# Design review of a minibinder against a Corynebacterium Asp23/Gls24 protein

The target is an Asp23/Gls24 family envelope stress response protein from Corynebacterium.

Target sequence: MRDDLLDREQAEQLAREICDLDGVAGLYGGQFGEVAMLFPGERVRGLHASTPRDDSEAPHLEVFVIVDGDLQPNLEELASTIRDTAARYTDAPVDVTVSDVE

Starting binder sequence: DLYVTIEFIKKALKEAKKLVKEVGNSHYKYILKQLINAFKSYLKALKKLKDDDDDDEEEERVMQEAASYIEIFMRTYRKIRRLLAQ

Co-folded model of the target and the binder:
């Protein structure tokens, strides 16, 4: 985890905003909860800081989303909306992965 | 492996296009249409990365995203086959 992507309050608010988007069923925290940003005494599931291959490369903010297929959202548009939402909180590159469509 | 992934996406795309015409359920038809669009987009991106061999992080990112759609396709395919077999 990189400590310069989001602070705890930003991560919690971003996760709530993403979950409030039409077509989002939730964020995917991994089979064992391993997909999370970690803070003292707390974690925010579904957000993750990438681990760069070397110190000269900046981490990406990774977002793992579960889509509500009953709402039939356009996935490219939803991914773009998620990236734009995250861009209000960080200047880091944002990668959006659709983990499932329910 | 980039080449293996490209070949798998080509096959998955062909199967998805065939299956979307056969499935009547609007939920699965929607999912298949989204997968078709995603596979077309990622196939183009992966072919370009195949020709540019010095962008390892972008390749890994695109491969991860494509792999997630492949997993969704495999789960959707199995669900549709179970419905058709009932």
């Amino acid at each position: 985890m990189r400590d310069d992507l989001l602070d705890r309050e930003q991560a919690e608010q971003l996760a709530r905003e993403i979950c409030d988007l039409d077509g989002v069923a939730g964020l995917y925290g991994g089979q064992f909860g391993e997909v999370a940003m970690l803070f003292p005494g707390e974690r925010v599931r579904g957000l993750h800081a990438s681990t760069p291959r070397d110190d000269s490369e900046a981490p990406h903010l990774e977002v793992f989303v579960i889509v509500d297929g009953d709402l039939q959202p356009n996935l490219e548009e939803l991914a773009s909306t998620i990236r734009d939402t995250a861009a209000r909180y960080t200047d880091a590159p944002v990668d959006v992965t659709v983990s499932d469509v329910e | 492996d980039l080449y293996v992934t490209i070949e798998f996406i080509k096959k998955a795309l062909k199967e998805a296009k065939k299956l979307v015409k056969e499935v009547g359920n609007s939920h699965y038809k929607y999912i298949l249409k989204q997968l078709i669009n995603a596979f077309k987009s990622y196939l183009k991106a992966l072919k370009k990365l195949k020709d540019d061999d010095d962008d390892d992080e972008e390749e890994e990112r695109v491969m991860q995203e494509a792999a997630s759609y492949i997993e969704i396709f495999m789960r959707t395919y199995r669900k549709i086959r179970r419905l058709l077999a009932q």

Every structure and outcome here is a computed prediction, with no laboratory measurement behind it.

Trial 1. After mutating binder tyrosine 30 to glutamine, the interface is predicted to be far less stable. In the starting design, Tyr30 on helix 2 lies against the target's Gly69, Gln72 and Pro73 and hydrogen-bonds to the Pro73 backbone. The mutant cannot be placed reliably on the target, so its contacts are unknown. Glutamine can donate a hydrogen bond, but probably cannot replace the broad ring against this loop. The starting design remains the parent sequence.

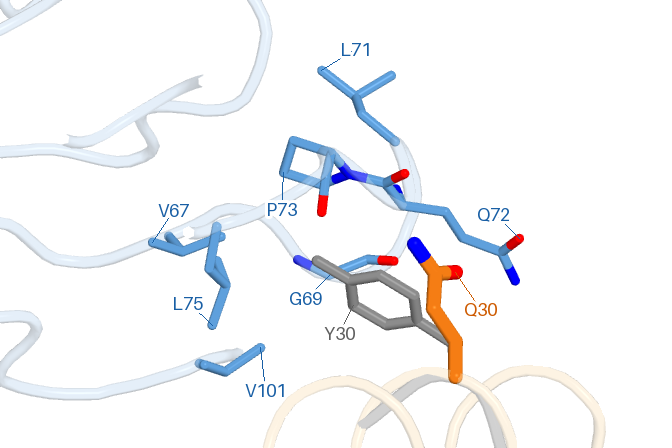
Tyrosine 30 (gray) to glutamine (orange), overlaid on the parent's pose, with target residues in blue, including Gly69, Gln72 and Pro73. These views use one predicted model apiece and draw its polar contacts as dashes; the text counts only contacts that most of the models share.

Trial 2. With isoleucine 31 changed to valine, predicted binding deteriorates sharply versus the parent sequence. Ile31, also on helix 2, makes a hydrophobic contact with the target's Val101, and the mutant has no dependable bound arrangement. Valine is just one carbon smaller, which suggests that this contact needs the full reach of isoleucine. Ile31 stays.

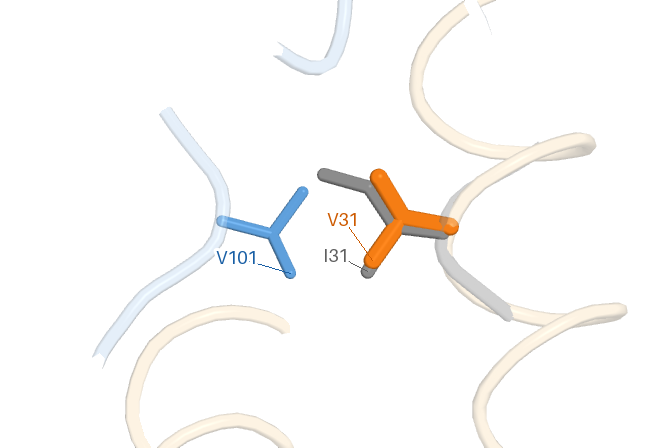
Isoleucine 31 to valine, overlaid on the parent's pose, beside target Val101.

Trial 3. Switch isoleucine 72 to leucine and the design ends up a far stronger predicted binder. From helix 3, Ile72 rests on the target strand from Val98 through Val101; Leu72 keeps Val98, Asp100 and Val101 but leaves Ser99. The binder also shifts. Its His27 gives up target Gly69 and a hydrogen bond to Asp70 to settle against Val101 and Glu102, its Tyr30 leaves target Gly69, and its Ala38 meets target Glu76. Leucine branches farther from the backbone than isoleucine, and that shape may let both helices seat better. This becomes the parent sequence.

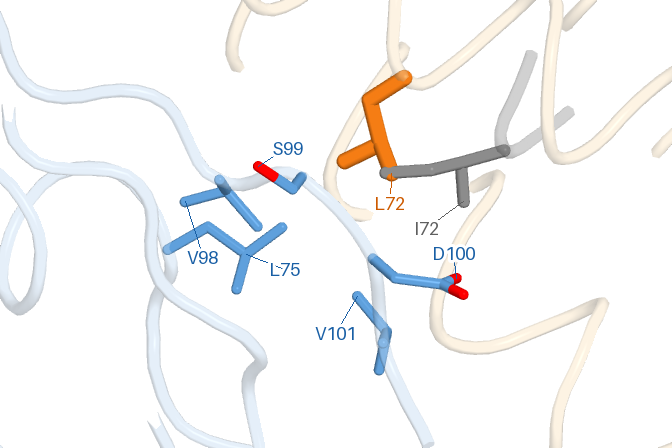
Isoleucine 72 to leucine, with target Leu75 and Val98 through Val101.

Trial 4. Mutating tyrosine 42 to glutamate, arginine 61 to tyrosine and glutamate 65 to aspartate gives essentially no change in predicted binding. On helix 2, Tyr42 grazes target Glu76, whereas Glu42 has no lasting contact. On helix 3, Glu65 forms a salt bridge with target Arg83, which the shorter Asp65 only brushes. Tyr61 also brushes Arg83, where Arg61 had no steady partner. Elsewhere, binder His27 regains its hydrogen bond to target Asp70, while binder Leu72 loses target Asp100. The salt bridge may be dispensable, or its loss offset. None of these mutations is kept.

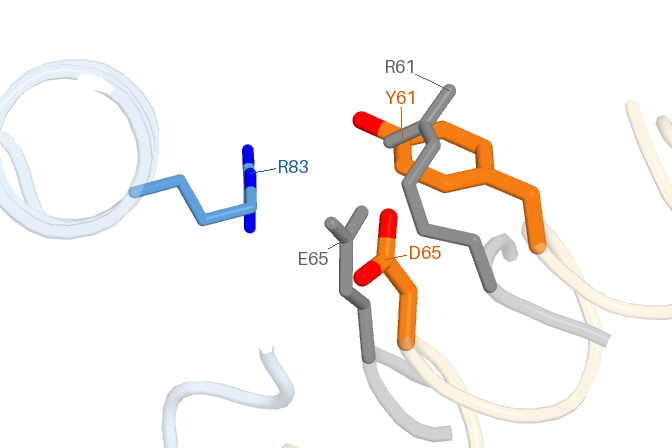
Glutamate 65 to aspartate and arginine 61 to tyrosine, near target Arg83.

Trial 5. After mutating glutamate 60 to arginine, the binder is predicted to hold the target more tightly than the parent sequence does. Glu60, on helix 3, hardly reaches the target's His60. Arg60 lies against that histidine, hydrogen-bonds to it and forms a salt bridge with target Asp95. A longer, positive side chain plausibly suits this acidic neighbor better than another carboxylate. Arg60 is carried forward.

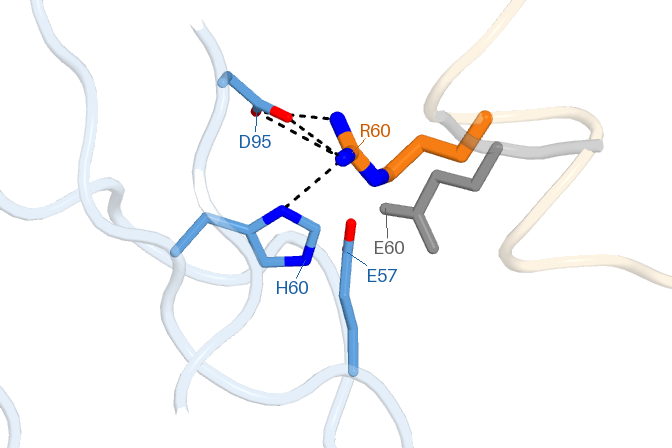
Glutamate 60 to arginine, with target Glu57, His60 and Asp95.

Trial 6. After mutating serine 26 to lysine, tyrosine 30 to tryptophan and lysine 33 to asparagine, all on helix 2, the modelled interface is far less stable. Position 26 skims target Gln72 with either residue, and position 33 has no steady contact either way. Trp30 still covers target Gln72 and Pro73 but lacks tyrosine's hydrogen bond to the Pro73 backbone, and binder His27 loses its packing against target Val101 and Glu102. Position 30 is the likeliest cause, though this trial does not isolate it. The parent sequence is unchanged.

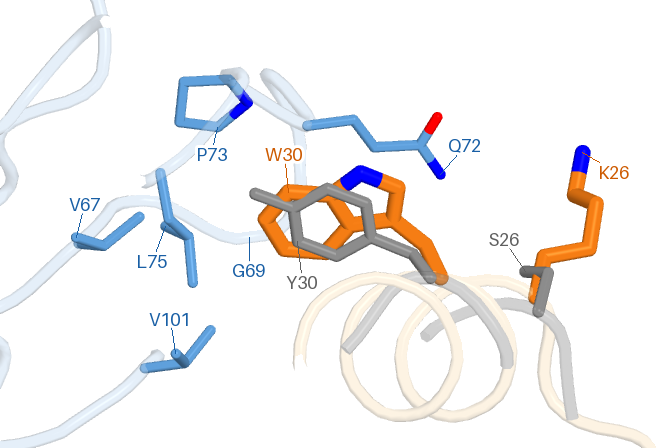
Tyrosine 30 to tryptophan and serine 26 to lysine, with target residues including Gln72, Pro73 and Val101.

Trial 7. With tyrosine 30 changed to tryptophan alone, predicted binding falls far below that of the parent sequence. Where Tyr30 engages target Gln72 and Pro73, the mutant yields no trustworthy placement. This mutation is therefore enough to cause a large loss like that in trial 6, perhaps because this parent cannot accommodate the bulkier ring or spare the hydroxyl. Tyr30 is retained.

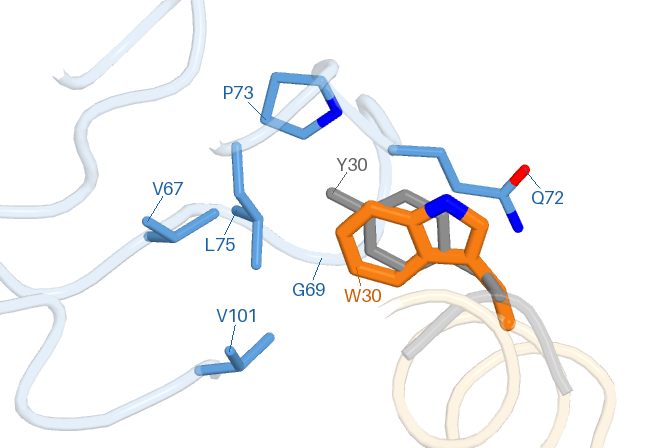
Tyrosine 30 to tryptophan, with target residues including Gly69, Gln72 and Pro73.

Trial 8. Switch tyrosine 42 to arginine, glutamate 58 to leucine and glutamine 64 to lysine, and the result is a stronger predicted binder. Arg42 turns a glancing contact with target Glu76 into a salt bridge. On helix 3, Lys64 stays against target Asp95 and trades glutamine's hydrogen bond to target Thr97 for a salt bridge with target Glu62. Position 58, on the same helix, has no steady contact before or after. The new charge pairs are a plausible explanation, but no single mutation can be credited. All three enter the parent sequence.

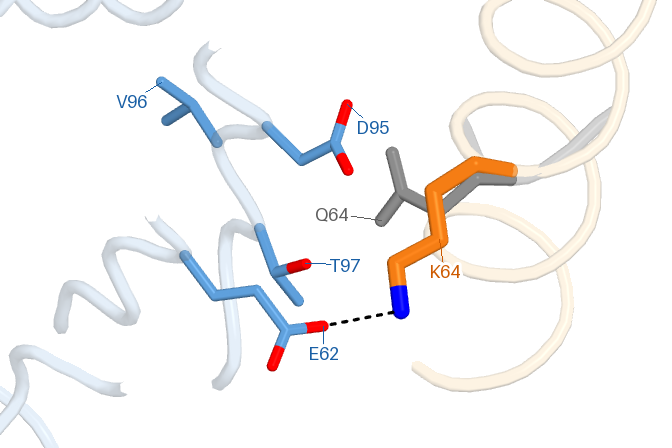
Glutamine 64 to lysine, with target Glu62, Asp95, Val96 and Thr97.

Trial 9. Mutating valine 4 to glutamate, histidine 27 to lysine and arginine 75 to valine brings no appreciable change in predicted binding. Position 4, on helix 1, does not engage the target in either form. On helix 2, Lys27 keeps histidine's contacts with target Val101 and Glu102 and adds Gly69. On helix 3, Arg75 hydrogen-bonds to the backbone of target Ser99 and leans on Asp100, while Val75 only skims them. Either those arginine contacts matter little or the other mutations compensate. The parent sequence stands.

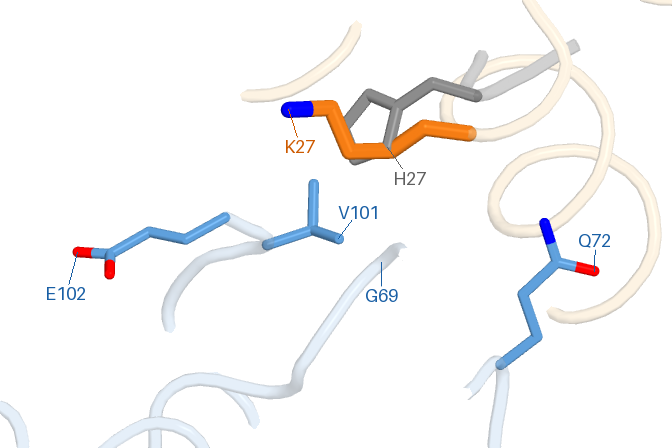
Histidine 27 to lysine, with target Gly69, Gln72, Val101 and Glu102.

Trial 10. After mutating leucine 72 to alanine, the binder is expected to hold the target far more loosely than the parent sequence does. Leu72 spans target Val98, Asp100 and Val101, whereas Ala72 scarcely reaches Val98. Binder Tyr30 also loses its packing and hydrogen bond with target Pro73. A methyl group seems too small to cover the strand, and the disturbance spreads to helix 2. Leu72 stays.

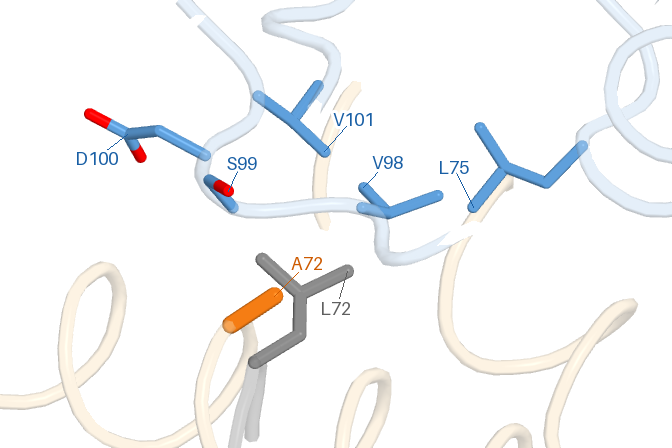
Leucine 72 to alanine, with target Leu75 and Val98 through Val101.

Trial 11. After mutating alanine 38 to phenylalanine, the interface is predicted to be less stable. Both side chains sit against target Glu76 from helix 2, so the contacts do not explain the loss. A large nonpolar ring may simply be a poor neighbor for that carboxylate. The mutation is dropped.

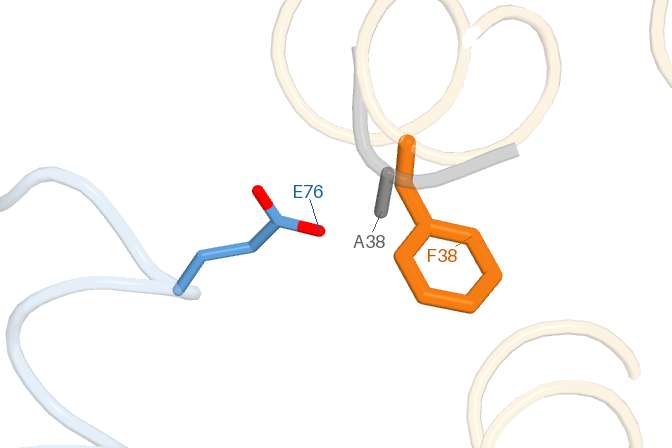
Alanine 38 to phenylalanine, beside target Glu76.

Trial 12. With leucine 72 changed to tyrosine, computed binding deteriorates greatly versus the parent sequence. Tyr72 still touches target Asp100 and Val101, adding hydrogen bonds to the former and to the backbone of the latter, but it loses Val98. Farther along helix 3, binder Ser68 leaves target Thr97, and binder Arg60 exchanges target His60 and Asp95 for a salt bridge with target Glu57. The larger ring probably displaces the helix, at a cost the new bonds do not repay. Leucine is retained.

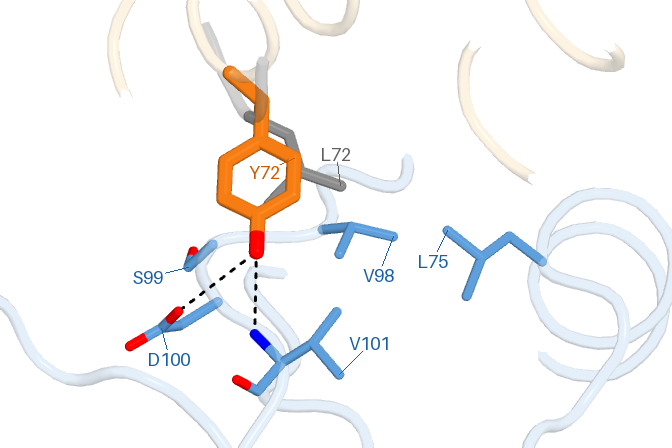
Leucine 72 to tyrosine, with target Leu75 and Val98 through Val101.

Trial 13. Switch tyrosine 30 to tryptophan in the present parent sequence, and the mutant is predicted to bind about as well as that parent. Trp30 lacks the hydrogen bond to target Pro73 but extends its packing from Gln72 and Pro73 to Gly69, Leu75 and Val101. Binder His27 loses its packing against target Val101 and Glu102, while binder Tyr69 gains a hydrogen bond to target Glu76. Only the trial 8 mutations separate this design from that of trial 7, so their salt bridges may steady the complex enough to tolerate the larger ring. With no gain, Tyr30 stays.

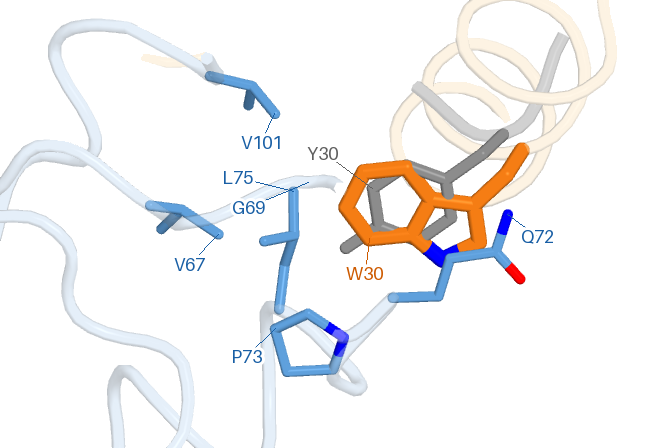
Tyrosine 30 to tryptophan, with target Val67, Gly69, Gln72, Pro73, Leu75 and Val101.

Trial 14. Mutating aspartate 53 to glycine makes no real difference to predicted binding. This binder loop position has no persistent target contact with either residue, which probably explains why losing its charge matters so little. The mutation is not kept.

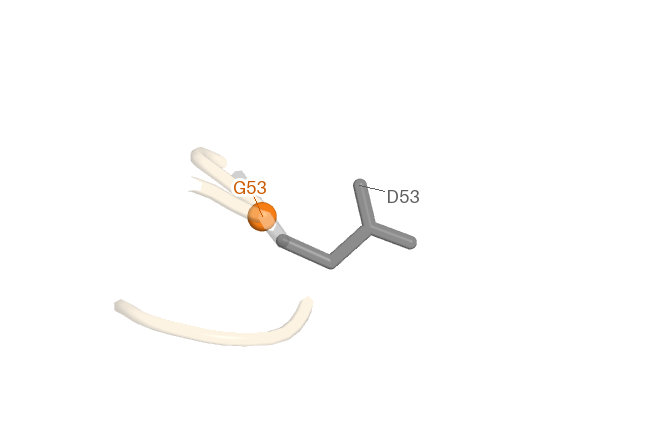
Aspartate 53 to glycine, with no target residue close enough to show.

Trial 15. After mutating histidine 27 to lysine alone, the binder is predicted to hold the target about as tightly as the parent sequence does. Lysine again preserves the contacts with target Val101 and Glu102 and adds Gly69. Other changes may balance out: binder Ile31 gains target Leu75, for example, while binder Leu72 loses target Val101. Since lysine offers no gain by itself, it probably was not masking a large penalty at binder position 75 in trial 9. His27 remains.

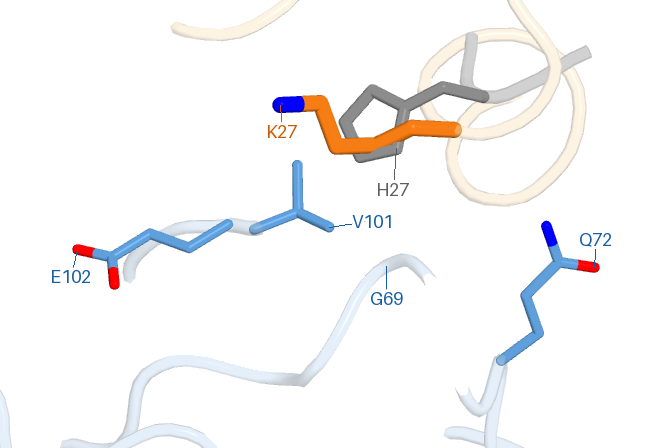
Histidine 27 to lysine, beside target Gly69, Gln72, Val101 and Glu102.

Trial 16. After mutating serine 26 to lysine, the modelled interface is about as stable as before. Ser26 only brushes target Gln72, and Lys26 finds no steady partner. The position appears peripheral, consistent with tryptophan driving the loss in trial 6, although the parent sequence has changed since then. Ser26 is retained.

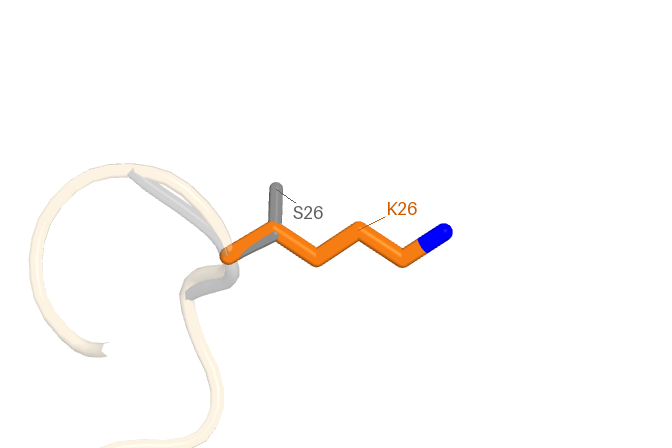
Serine 26 to lysine, with no target residue near enough to draw.

Trial 17. With alanine 67 changed to methionine, predicted binding holds steady versus the parent sequence. Although it lies on helix 3, this position makes no lasting target contact with either side chain, so the added bulk presumably has nothing to grip. The mutation is not carried forward.

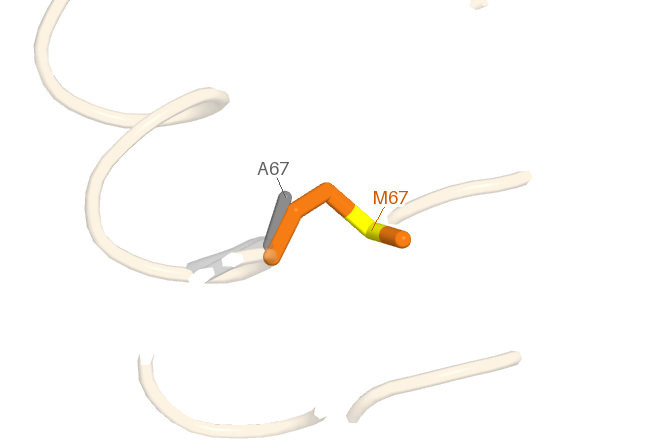
Alanine 67 to methionine, with no target residue close enough to show.

The best design is the one from trial 8, predicted to bind far better than the start and with a confidently modelled interface. It carries isoleucine 72 to leucine, glutamate 60 to arginine, tyrosine 42 to arginine, glutamate 58 to leucine and glutamine 64 to lysine.

Final binder sequence: DLYVTIEFIKKALKEAKKLVKEVGNSHYKYILKQLINAFKSRLKALKKLKDDDDDDELERRVMKEAASYIELFMRTYRKIRRLLAQ

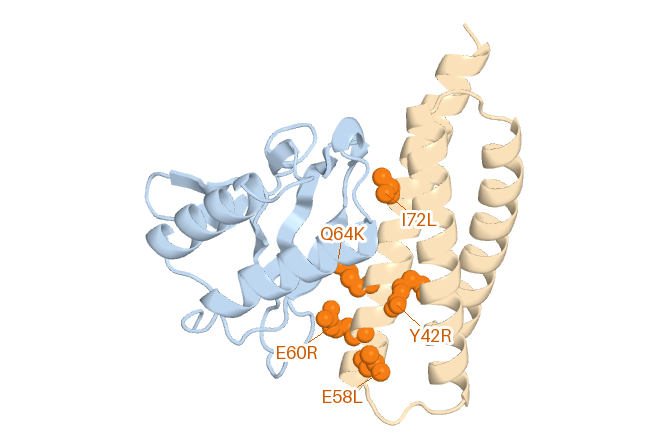
The final complex, with the target pale blue, the binder pale orange and the side chains that differ from the start as orange spheres.

The predictions favor a closely fitted hydrophobic center over the target's Val98 and Val101. Binder position 72 does best with leucine, far ahead of isoleucine, alanine and tyrosine, and position 31 favors isoleucine over valine, at least in the starting design. Against target Gln72 and Pro73, position 30 favors an aromatic ring. Tyrosine, with its hydrogen bond to the target backbone, is the safer choice, since tryptophan matches it in only one background. Binder Gln34 hydrogen-bonds to the backbone of target Leu75, but its importance is untested.

Around that center, the predictions favor long, positive side chains facing the target's acids: binder Arg60 at Asp95 and, supported only as part of a group, binder Arg42 at Glu76 and Lys64 at Glu62. Lysine at binder position 26 or 27 forms no salt bridge and brings no predicted gain, nor do the mutations away from the interface at 53 and 67. The changes to avoid are shrinking or enlarging Leu72, shortening Ile31, removing the ring at position 30 and placing a bulky ring at position 38.